# Shaping an antibody Fv against a cold shock domain protein

An arginine stands out at this site, set in a loop beside an aspartate and close to a group of phenylalanines. It belongs to the target, a cold shock domain-containing protein from a Chloroflexota bacterium. All structures and binding effects here are computed, and nothing has been measured.

Target: MLLVSPRSATMLRVVNLPSRTDRATCRSLFGKRLEVPVTTGTIKKVVADRGFGFIAAEDAKEYFFHRGGLDSSLDFDRLTGGERVEFEIEASAKGPRANRVRSA

Starting Fv: VH: EVQLVESGGGLIQPGGSLRLSCVVSGFTVSKKEMSWIRQAPGKGLEWVSVILTDGDTFYADSVKGRFTISRDSSQNTLYLQMNSLRAEDTAVYYCARERYKGVAWGQGTLVTVSS VL: DIQMTQSPSPLSASVGDRVTITCQASQDIDGSLNWYQQKPGKAPKLLIHDASTLQAGVPSRFSGSGSGTDFTFTISSLQPEDIATYYCQQMFYPESTFGGGTKVEIK

Predicted complex (target, then binder):
């Protein structure tokens, strides 16, 4: 369950509250986990044989995504470009990238 | 038959420039992702650069700003322009098509950067 | 850049031995990992792609496994012709990275 991630580990005991950056599970009385930046965009390009692609986001930036960063609502092998998506921005060794990419 | 033939290597002083060429036959250079990889004498492989089919380019941090990958479809040739060369750029340079369904490497061309 | 750490290096083994080389990525690369074999004076030869899929014509004694950050390359029964240096390579990002290499020798 989510929580093998930072979320549940960093919360208060009365935690009805989330930790930073998302995994399952527990929601605080404040209702929302800390907002991860969620951005919308359009699949610009898919490099199918490498398993990655790029999203042209509404913030006018382009974000890398890998097939492993897609939510279960999307099938990498069916992406052709032009699909509207929403995604979370994640830090990485090569700069910000898209994760938890899902149909918008 | 797929062949990749590198040329343009040689001895150059630090700070100099060199352009490597890779003449491709058996496929169209712009239809495949193409890479440069180098290997310093006695050392391991180091990825240098890639050009994707749509023309987007990416570089290793060690060469960014100094090297430029390009291609010319009319000559079916991949290029690596190397500027501000340093001793640590000394290596055999390979051009390659790295896609697993058609991996092909050239024989390499030696670049030596020395005073 | 993503760091790819191979071990051991170098490695000596006898003919018939099971040889294991590991590769660790500095961050999650899913299964986007290649294994190359390079013999002296030659260009590298791809043996395994996507962590575990053998290239056509590669002997079945070669195998690969792993995902995420930890990957293993195995030669089930070392043969004299397997003397070479072996490299892992991540292909997760457009900017790929090779491991430092593992030189395999027969003692």
């Amino acid at each position: 369950m989510l929580l093998v991630s930072p979320r549940s580990a960093t919360m208060l005991r009365v935690v009805n509250l989330p930790s930073r950056t998302d995994r399952a599970t527990c929601r605080s009385l404040f209702g929302k986990r800390l907002e991860v930046p969620v951005t919308t965009g359009t699949i610009k390009k898919v490099v199918a044989d490498r398993g990655f692609g790029f999203i042209a986001a509404e913030d006018a930036k382009e974000y890398f995504f890998h097939r492993g960063g897609l939510d279960s609502s999307l099938d990498f092998d069916r992406l052709t470009g032009g699909e509207r998506v929403e995604f979370e921005i994640e830090a990485s060794a090569k700069g910000p990238r898209a994760n938890r990419v899902r149909s918008a | 038959e797929v062949q990749l033939v590198e040329s343009g290597g040689g001895l150059i002083q630090p700070g100099g420039s060199l352009r490597l060429s890779c003449v491709v036959s058996g496929f169209t250079v712009s239809k495949k992702e193409m890479s440069w990889i180098r290997q310093a004498p006695g050392k391991g492989l180091e990825w240098v650069s890639v050009i994707l089919t749509d023309g987007d380019t990416f570089y290793a941090d060690s060469v960014k700003g100094r090297f430029t990958i390009s291609r010319d479809s009319s000559q079916n040739t991949l290029y690596l322009q190397m500027n501000s060369l340093r001793a640590e750029d000394t290596a055999v340079y390979y051009c390659a098509r790295e896609r697993y369904k058609g991996v092909a490497w050239g024989q390499g061309t030696l670049v030596t950067v020395s005073s | 850049d993503i760091q790819m750490t191979q071990s051991p290096s170098p490695l000596s083994a006898s003919v018939g031995d099971r040889v294991t080389i590991t590769c660790q990525a500095s961050q999650d690369i899913d299964g986007s990992l290649n294994w190359y074999q390079q013999k002296p004076g030659k260009a590298p030869k791809l043996l395994i792609h996507d962590a575990s899929t053998l290239q056509a014509g590669v002997p079945s004694r070669f195998s690969g496994s792993g995902s995420g950050t930890d990957f293993t390359f195995t030669i089930s029964s070392l043969q004299p012709e397997d003397i070479a240096t072996y490299y892992c390579q991540q292909m997760f990002y457009p900017e790929s990275t090779f491991g430092g290499g593992t030189k395999v020798e027969i003692k």

Binder residues are labelled heavy or light, and numbering runs sequentially along each chain instead of following an antibody scheme. That arginine is target R50, which both chains touch at the start.

## 1. Heavy E98D

Heavy E98D gives a predicted gain over the starting design. The glutamate in CDR-H3 makes no lasting contact, whereas the aspartate lies against target R50 and forms a salt bridge. The shorter side chain seems to place the same charge more usefully. A few light-chain contacts fade, but this becomes the current lead.

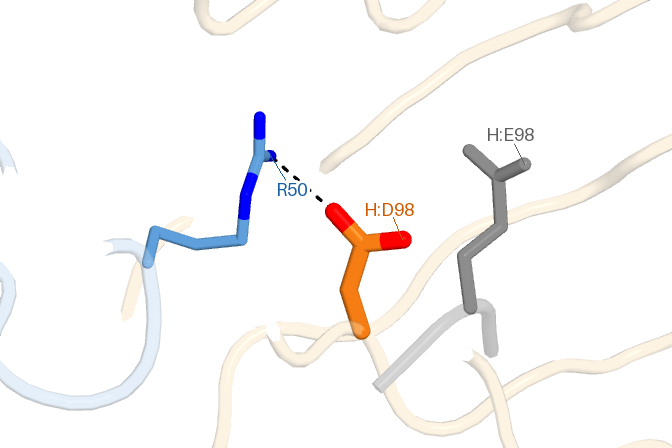
Heavy E98D beside target R50, with the old side chain gray, the new one orange and the target blue. Each close-up shows one of several predicted models, with close polar atoms joined by dashes; some don't hold up in repeat predictions, and the text doesn't count them.

## 2. Heavy R99S and Y100K, light S32D

With heavy R99S, heavy Y100K and light S32D, computed binding goes up. Light D32 keeps the serine's hydrogen bond to target H66 and fits more closely against it. Heavy S99 only grazes target D49, and heavy K100 retains just R50 from the tyrosine's broad footprint. The Fv also repositions, so credit is hard to assign. All three swaps carry forward.

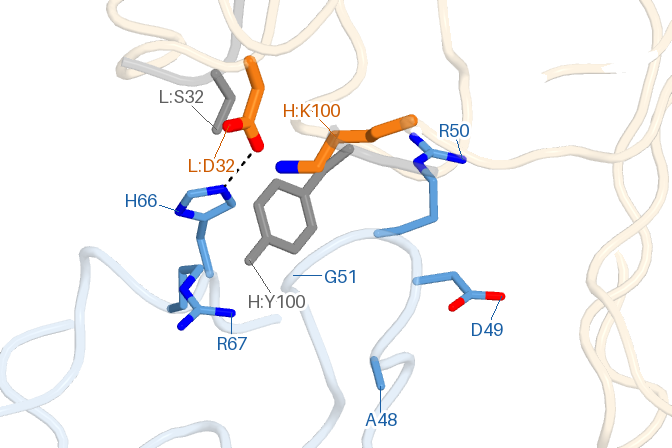
Heavy Y100K and light S32D near target D49, R50, H66 and R67.

## 3. Heavy D98E and S99R, light D30N

Combining heavy D98E, heavy S99R and light D30N brings a predicted loss. Heavy E98 still pairs with target R50, heavy R99 regains target D49, and light N30 stays against target H66. These contacts do not explain the drop, and the lead stands.

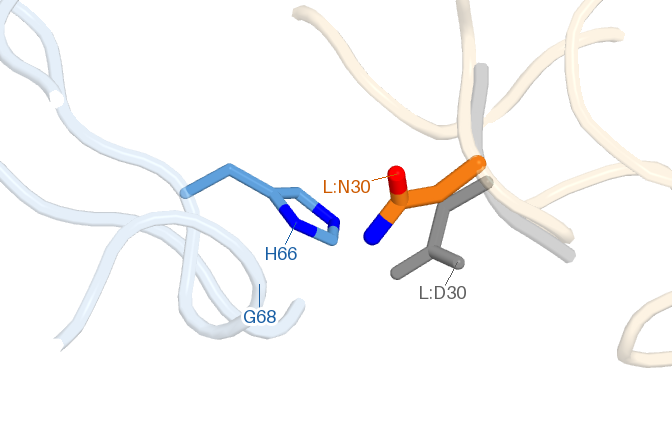
Light D30N with target H66 and G68.

## 4. Heavy F58Y and Y59R, light P94I

Heavy F58Y, heavy Y59R and light P94I are predicted to be severely damaging together. Light P94 nestles against target F52 and F64, while isoleucine reaches only F52. Heavy position 58 loses its contact with target F54, and position 59 stays off the target. Poorer coverage of the aromatic patch is a plausible cause.

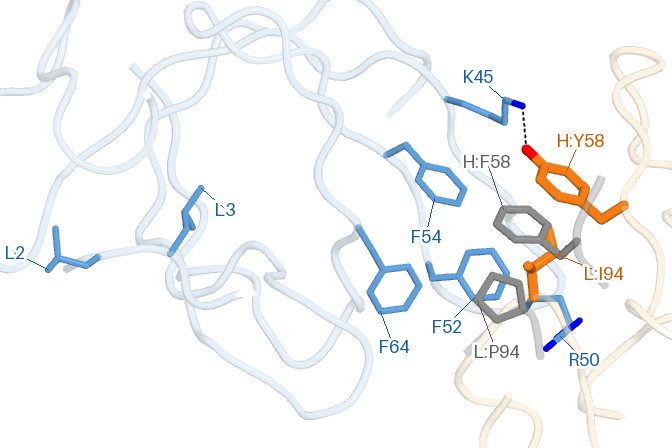
Light P94I and heavy F58Y near target K45, F52, F54 and F64.

## 5. Heavy L52F, light D32N and F92L

The variant carrying heavy L52F, light D32N and light F92L underperforms badly in silico. Heavy F52 makes firmer contact with target V47 and F52, and light N32 still hydrogen bonds to target H66. Light L92, however, gives up target F64 and R97. The missing ring is a suspect, though the lost charge at light 32 could matter too.

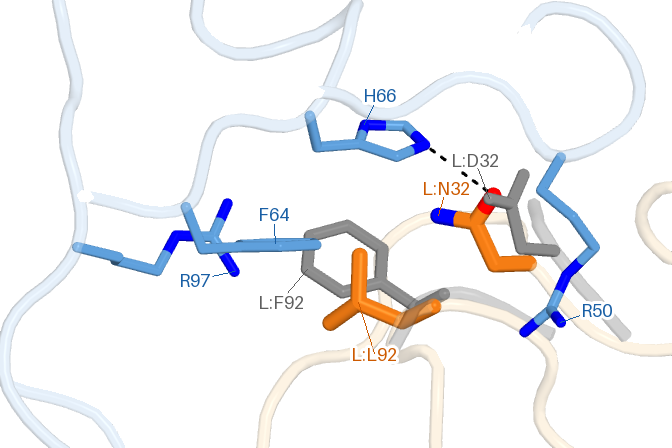
Light F92L and D32N with target R50, F64, H66 and R97.

## 6. Heavy D98E and K100H, light E95Y

Computed binding goes down sharply with heavy D98E, heavy K100H and light E95Y. The salt bridge from heavy 98 to target R50 survives, heavy H100 adds hydrogen bonds to the backbone of target D49, and light 95 merely brushes target K94 either way. Nothing here accounts for the loss, so extra contacts alone are a poor guide.

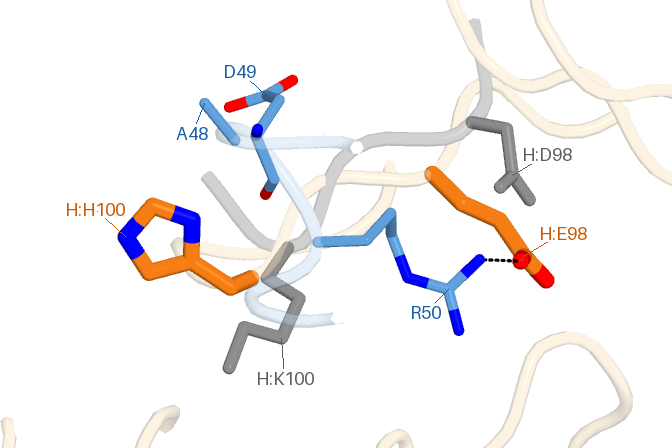
Heavy K100H and D98E beside target A48, D49 and R50.

## 7. Light Y93I

Light Y93I alone causes a large predicted loss. Isoleucine preserves the backbone hydrogen bond to target R50 and still touches target F64 and K94, but it cannot make the tyrosine's hydrogen bonds to target S92 and R97. This CDR-L3 position apparently needs the ring's reach and polar tip as well as hydrophobic bulk.

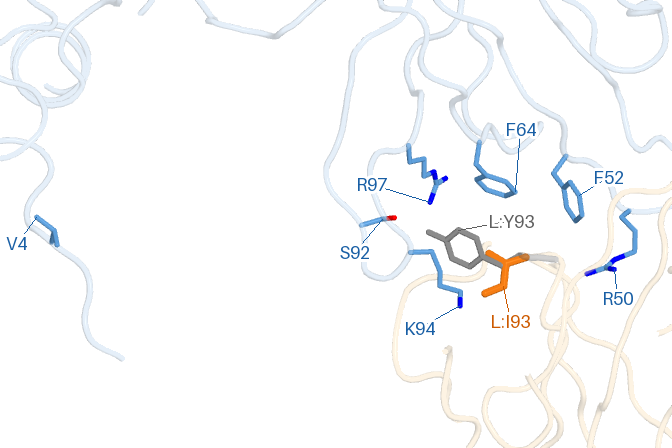
Light Y93I among target R50, F64, S92, K94 and R97.

## 8. Heavy E33V, light G31D and M91R

Together, heavy E33V, light G31D and light M91R are predicted to be advantageous. Valine removes a negative charge near target D49 and rests against D49 and R50. Light R91 adds a hydrogen bond to the D49 backbone, despite sitting near the like-charged R50.

The Fv settles differently, and light D31, which replaces a glycine that made no stable contact, forms a salt bridge to target R67, as do light D30 and D32. Better charge matching is a likely explanation, though no swap is isolated. This is now the current lead.

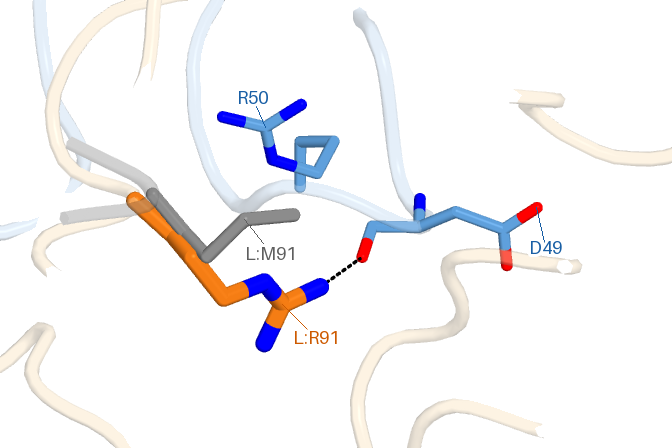
Light M91R next to target D49 and R50.

## 9. Heavy L52S

Heavy L52S sends computed binding steeply down. Leucine spans target V47 and F52, while the small, polar serine reaches only V47. Nearby, heavy D54 loses its salt bridge to target K45, suggesting that the leucine also helps seat CDR-H2.

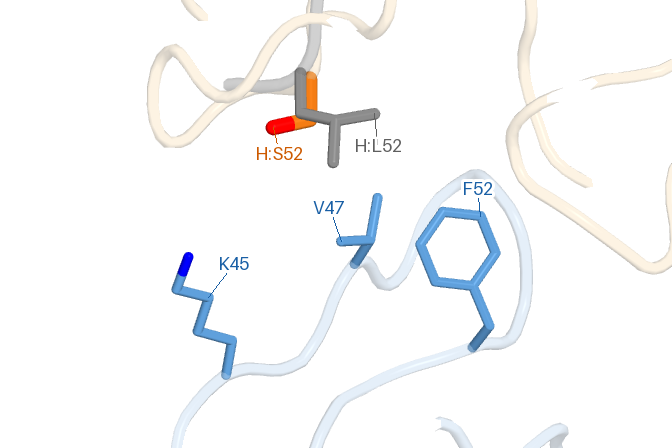
Heavy L52S with target K45, V47 and F52.

## 10. Light F92L

On its own, light F92L is predicted to be highly damaging. As in variant 5, leucine keeps target H66 but loses F64 and R97, and here light P94 also slips off F64. A flat aromatic ring seems better able to bridge these residues than a branched aliphatic chain.

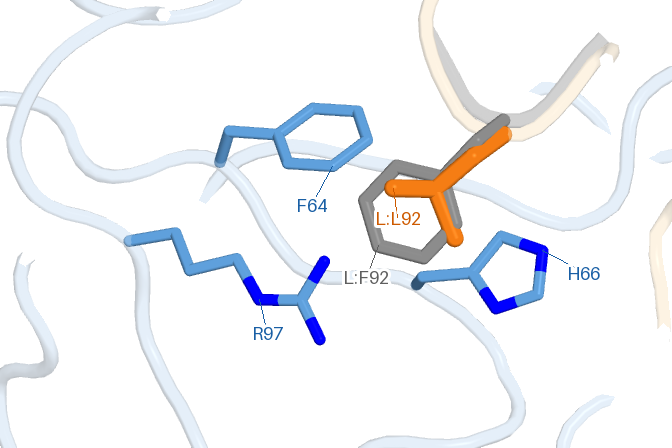
Light F92L with target F64, H66 and R97.

## 11. Heavy V50I, light P94N and S96I

Heavy V50I with light P94N and S96I yields a large predicted loss. Heavy 50 and light 96 only skim target R50, before and after. The clearer change is light N94, which loses target F64, plausibly because a polar amide suits that surface poorly. Heavy L52 also parts from target F52.

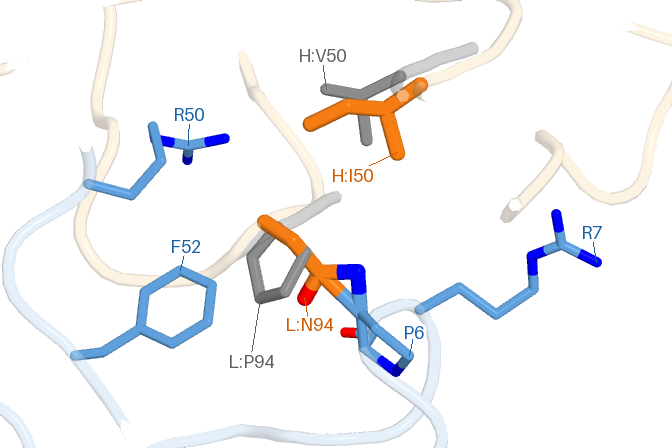
Light P94N and heavy V50I near target R50 and F52, with the old binder overlaid on the new pose.

## 12. Heavy L52V and D54S, light D30G

The set of heavy L52V, heavy D54S and light D30G underperforms in silico. Valine maintains the leucine's contacts. Heavy S54 cannot form the salt bridge to target K45, and light G30 lets go of target H66 and R67. The missing acids are the likelier cause.

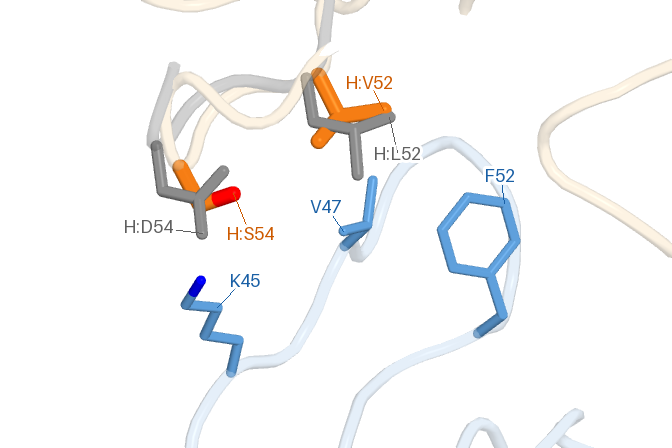
Heavy L52V and D54S near target K45, V47 and F52, with the old binder overlaid on the new pose.

## 13. Heavy L52Y, light D32E and P94V

For heavy L52Y, light D32E and light P94V, computed binding goes far down. Heavy Y52 adds a hydrogen bond to target R50, and light E32 keeps the aspartate's partners. However, heavy V33 leaves target D49 and R50, and light V94 misses target F64. Every replacement tried for this proline loses F64, although each comes with other swaps.

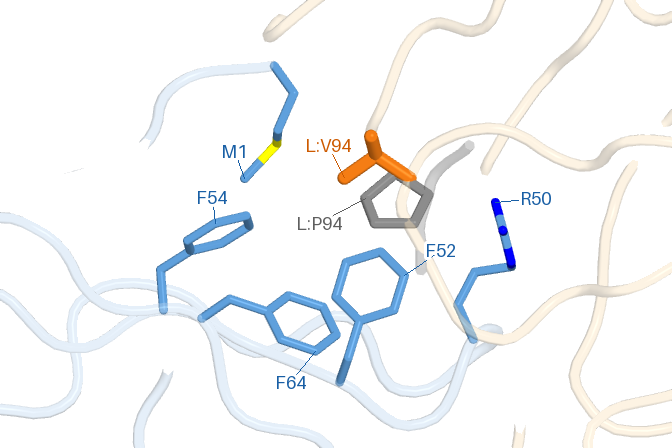
Light P94V near target R50, F52, F54 and F64.

## 14. Light D32S

Reverting with light D32S produces a predicted loss. Serine still hydrogen bonds to target H66, but the close fit and the salt bridge to target R67 disappear, and light D30 loses R67 too. The aspartate evidently contributes in this lead, probably through its charge.

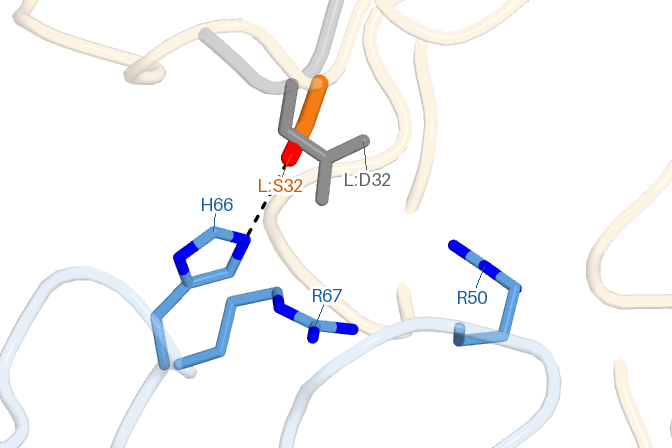
Light D32S with target R50, H66 and R67.

## 15. Heavy D98Y and S99A, light E95D

Heavy D98Y, heavy S99A and light E95D add up to a large predicted loss. Tyrosine still leans on target R50 but cannot form the salt bridge, and heavy 99 remains marginal. Light D95 gains a salt bridge to target K94. Losing the acid at R50 may outweigh that, in line with variant 1.

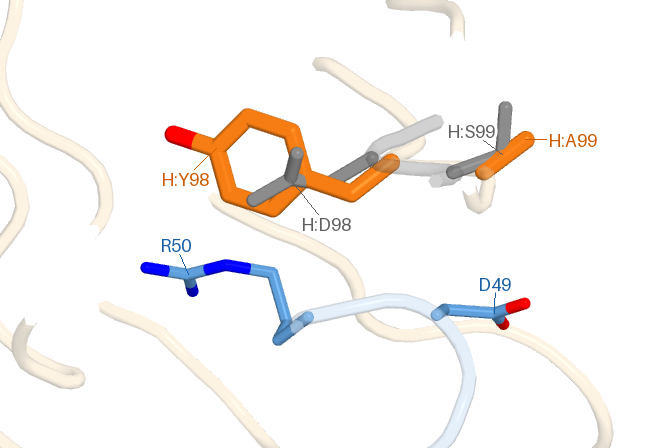
Heavy D98Y and S99A beside target D49 and R50.

## The resulting design

Variant 8 is the best overall, with a confidently modelled interface and far better predicted binding than the start. It carries heavy E33V, E98D, R99S and Y100K, plus light G31D, S32D and M91R.

Final Fv: VH: EVQLVESGGGLIQPGGSLRLSCVVSGFTVSKKVMSWIRQAPGKGLEWVSVILTDGDTFYADSVKGRFTISRDSSQNTLYLQMNSLRAEDTAVYYCARDSKKGVAWGQGTLVTVSS VL: DIQMTQSPSPLSASVGDRVTITCQASQDIDDDLNWYQQKPGKAPKLLIHDASTLQAGVPSRFSGSGSGTDFTFTISSLQPEDIATYYCQQRFYPESTFGGGTKVEIK

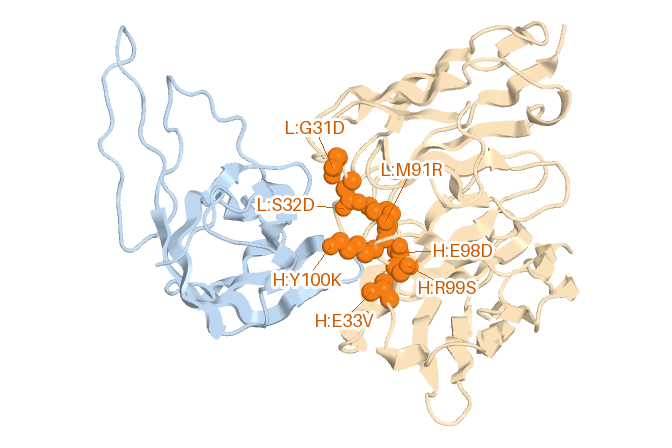
The final complex, with the target pale blue, the binder pale orange and side chains that differ from the start as orange spheres.

## What this target wants

The predictions favor acids facing the target's basic residues: aspartate at heavy 98 for R50, at light 30 to 32 for R67, and at heavy 54 and 56 for K45. Single swaps support heavy D98 and light D32 most directly. Near target D49, the favored combination has neutral heavy V33 and hydrogen-bonding light R91.

Across the target's aromatic face, the models prefer light F92 against F64, H66 and R97, light Y93 with its hydroxyl toward S92, and heavy L52 over V47 and F52. Light P94 appears to suit F52 and F64, on less direct evidence. They argue against aliphatic replacements for either light-chain ring, a small polar residue at heavy 52, and stripping away the acids that meet K45, R50 and R67.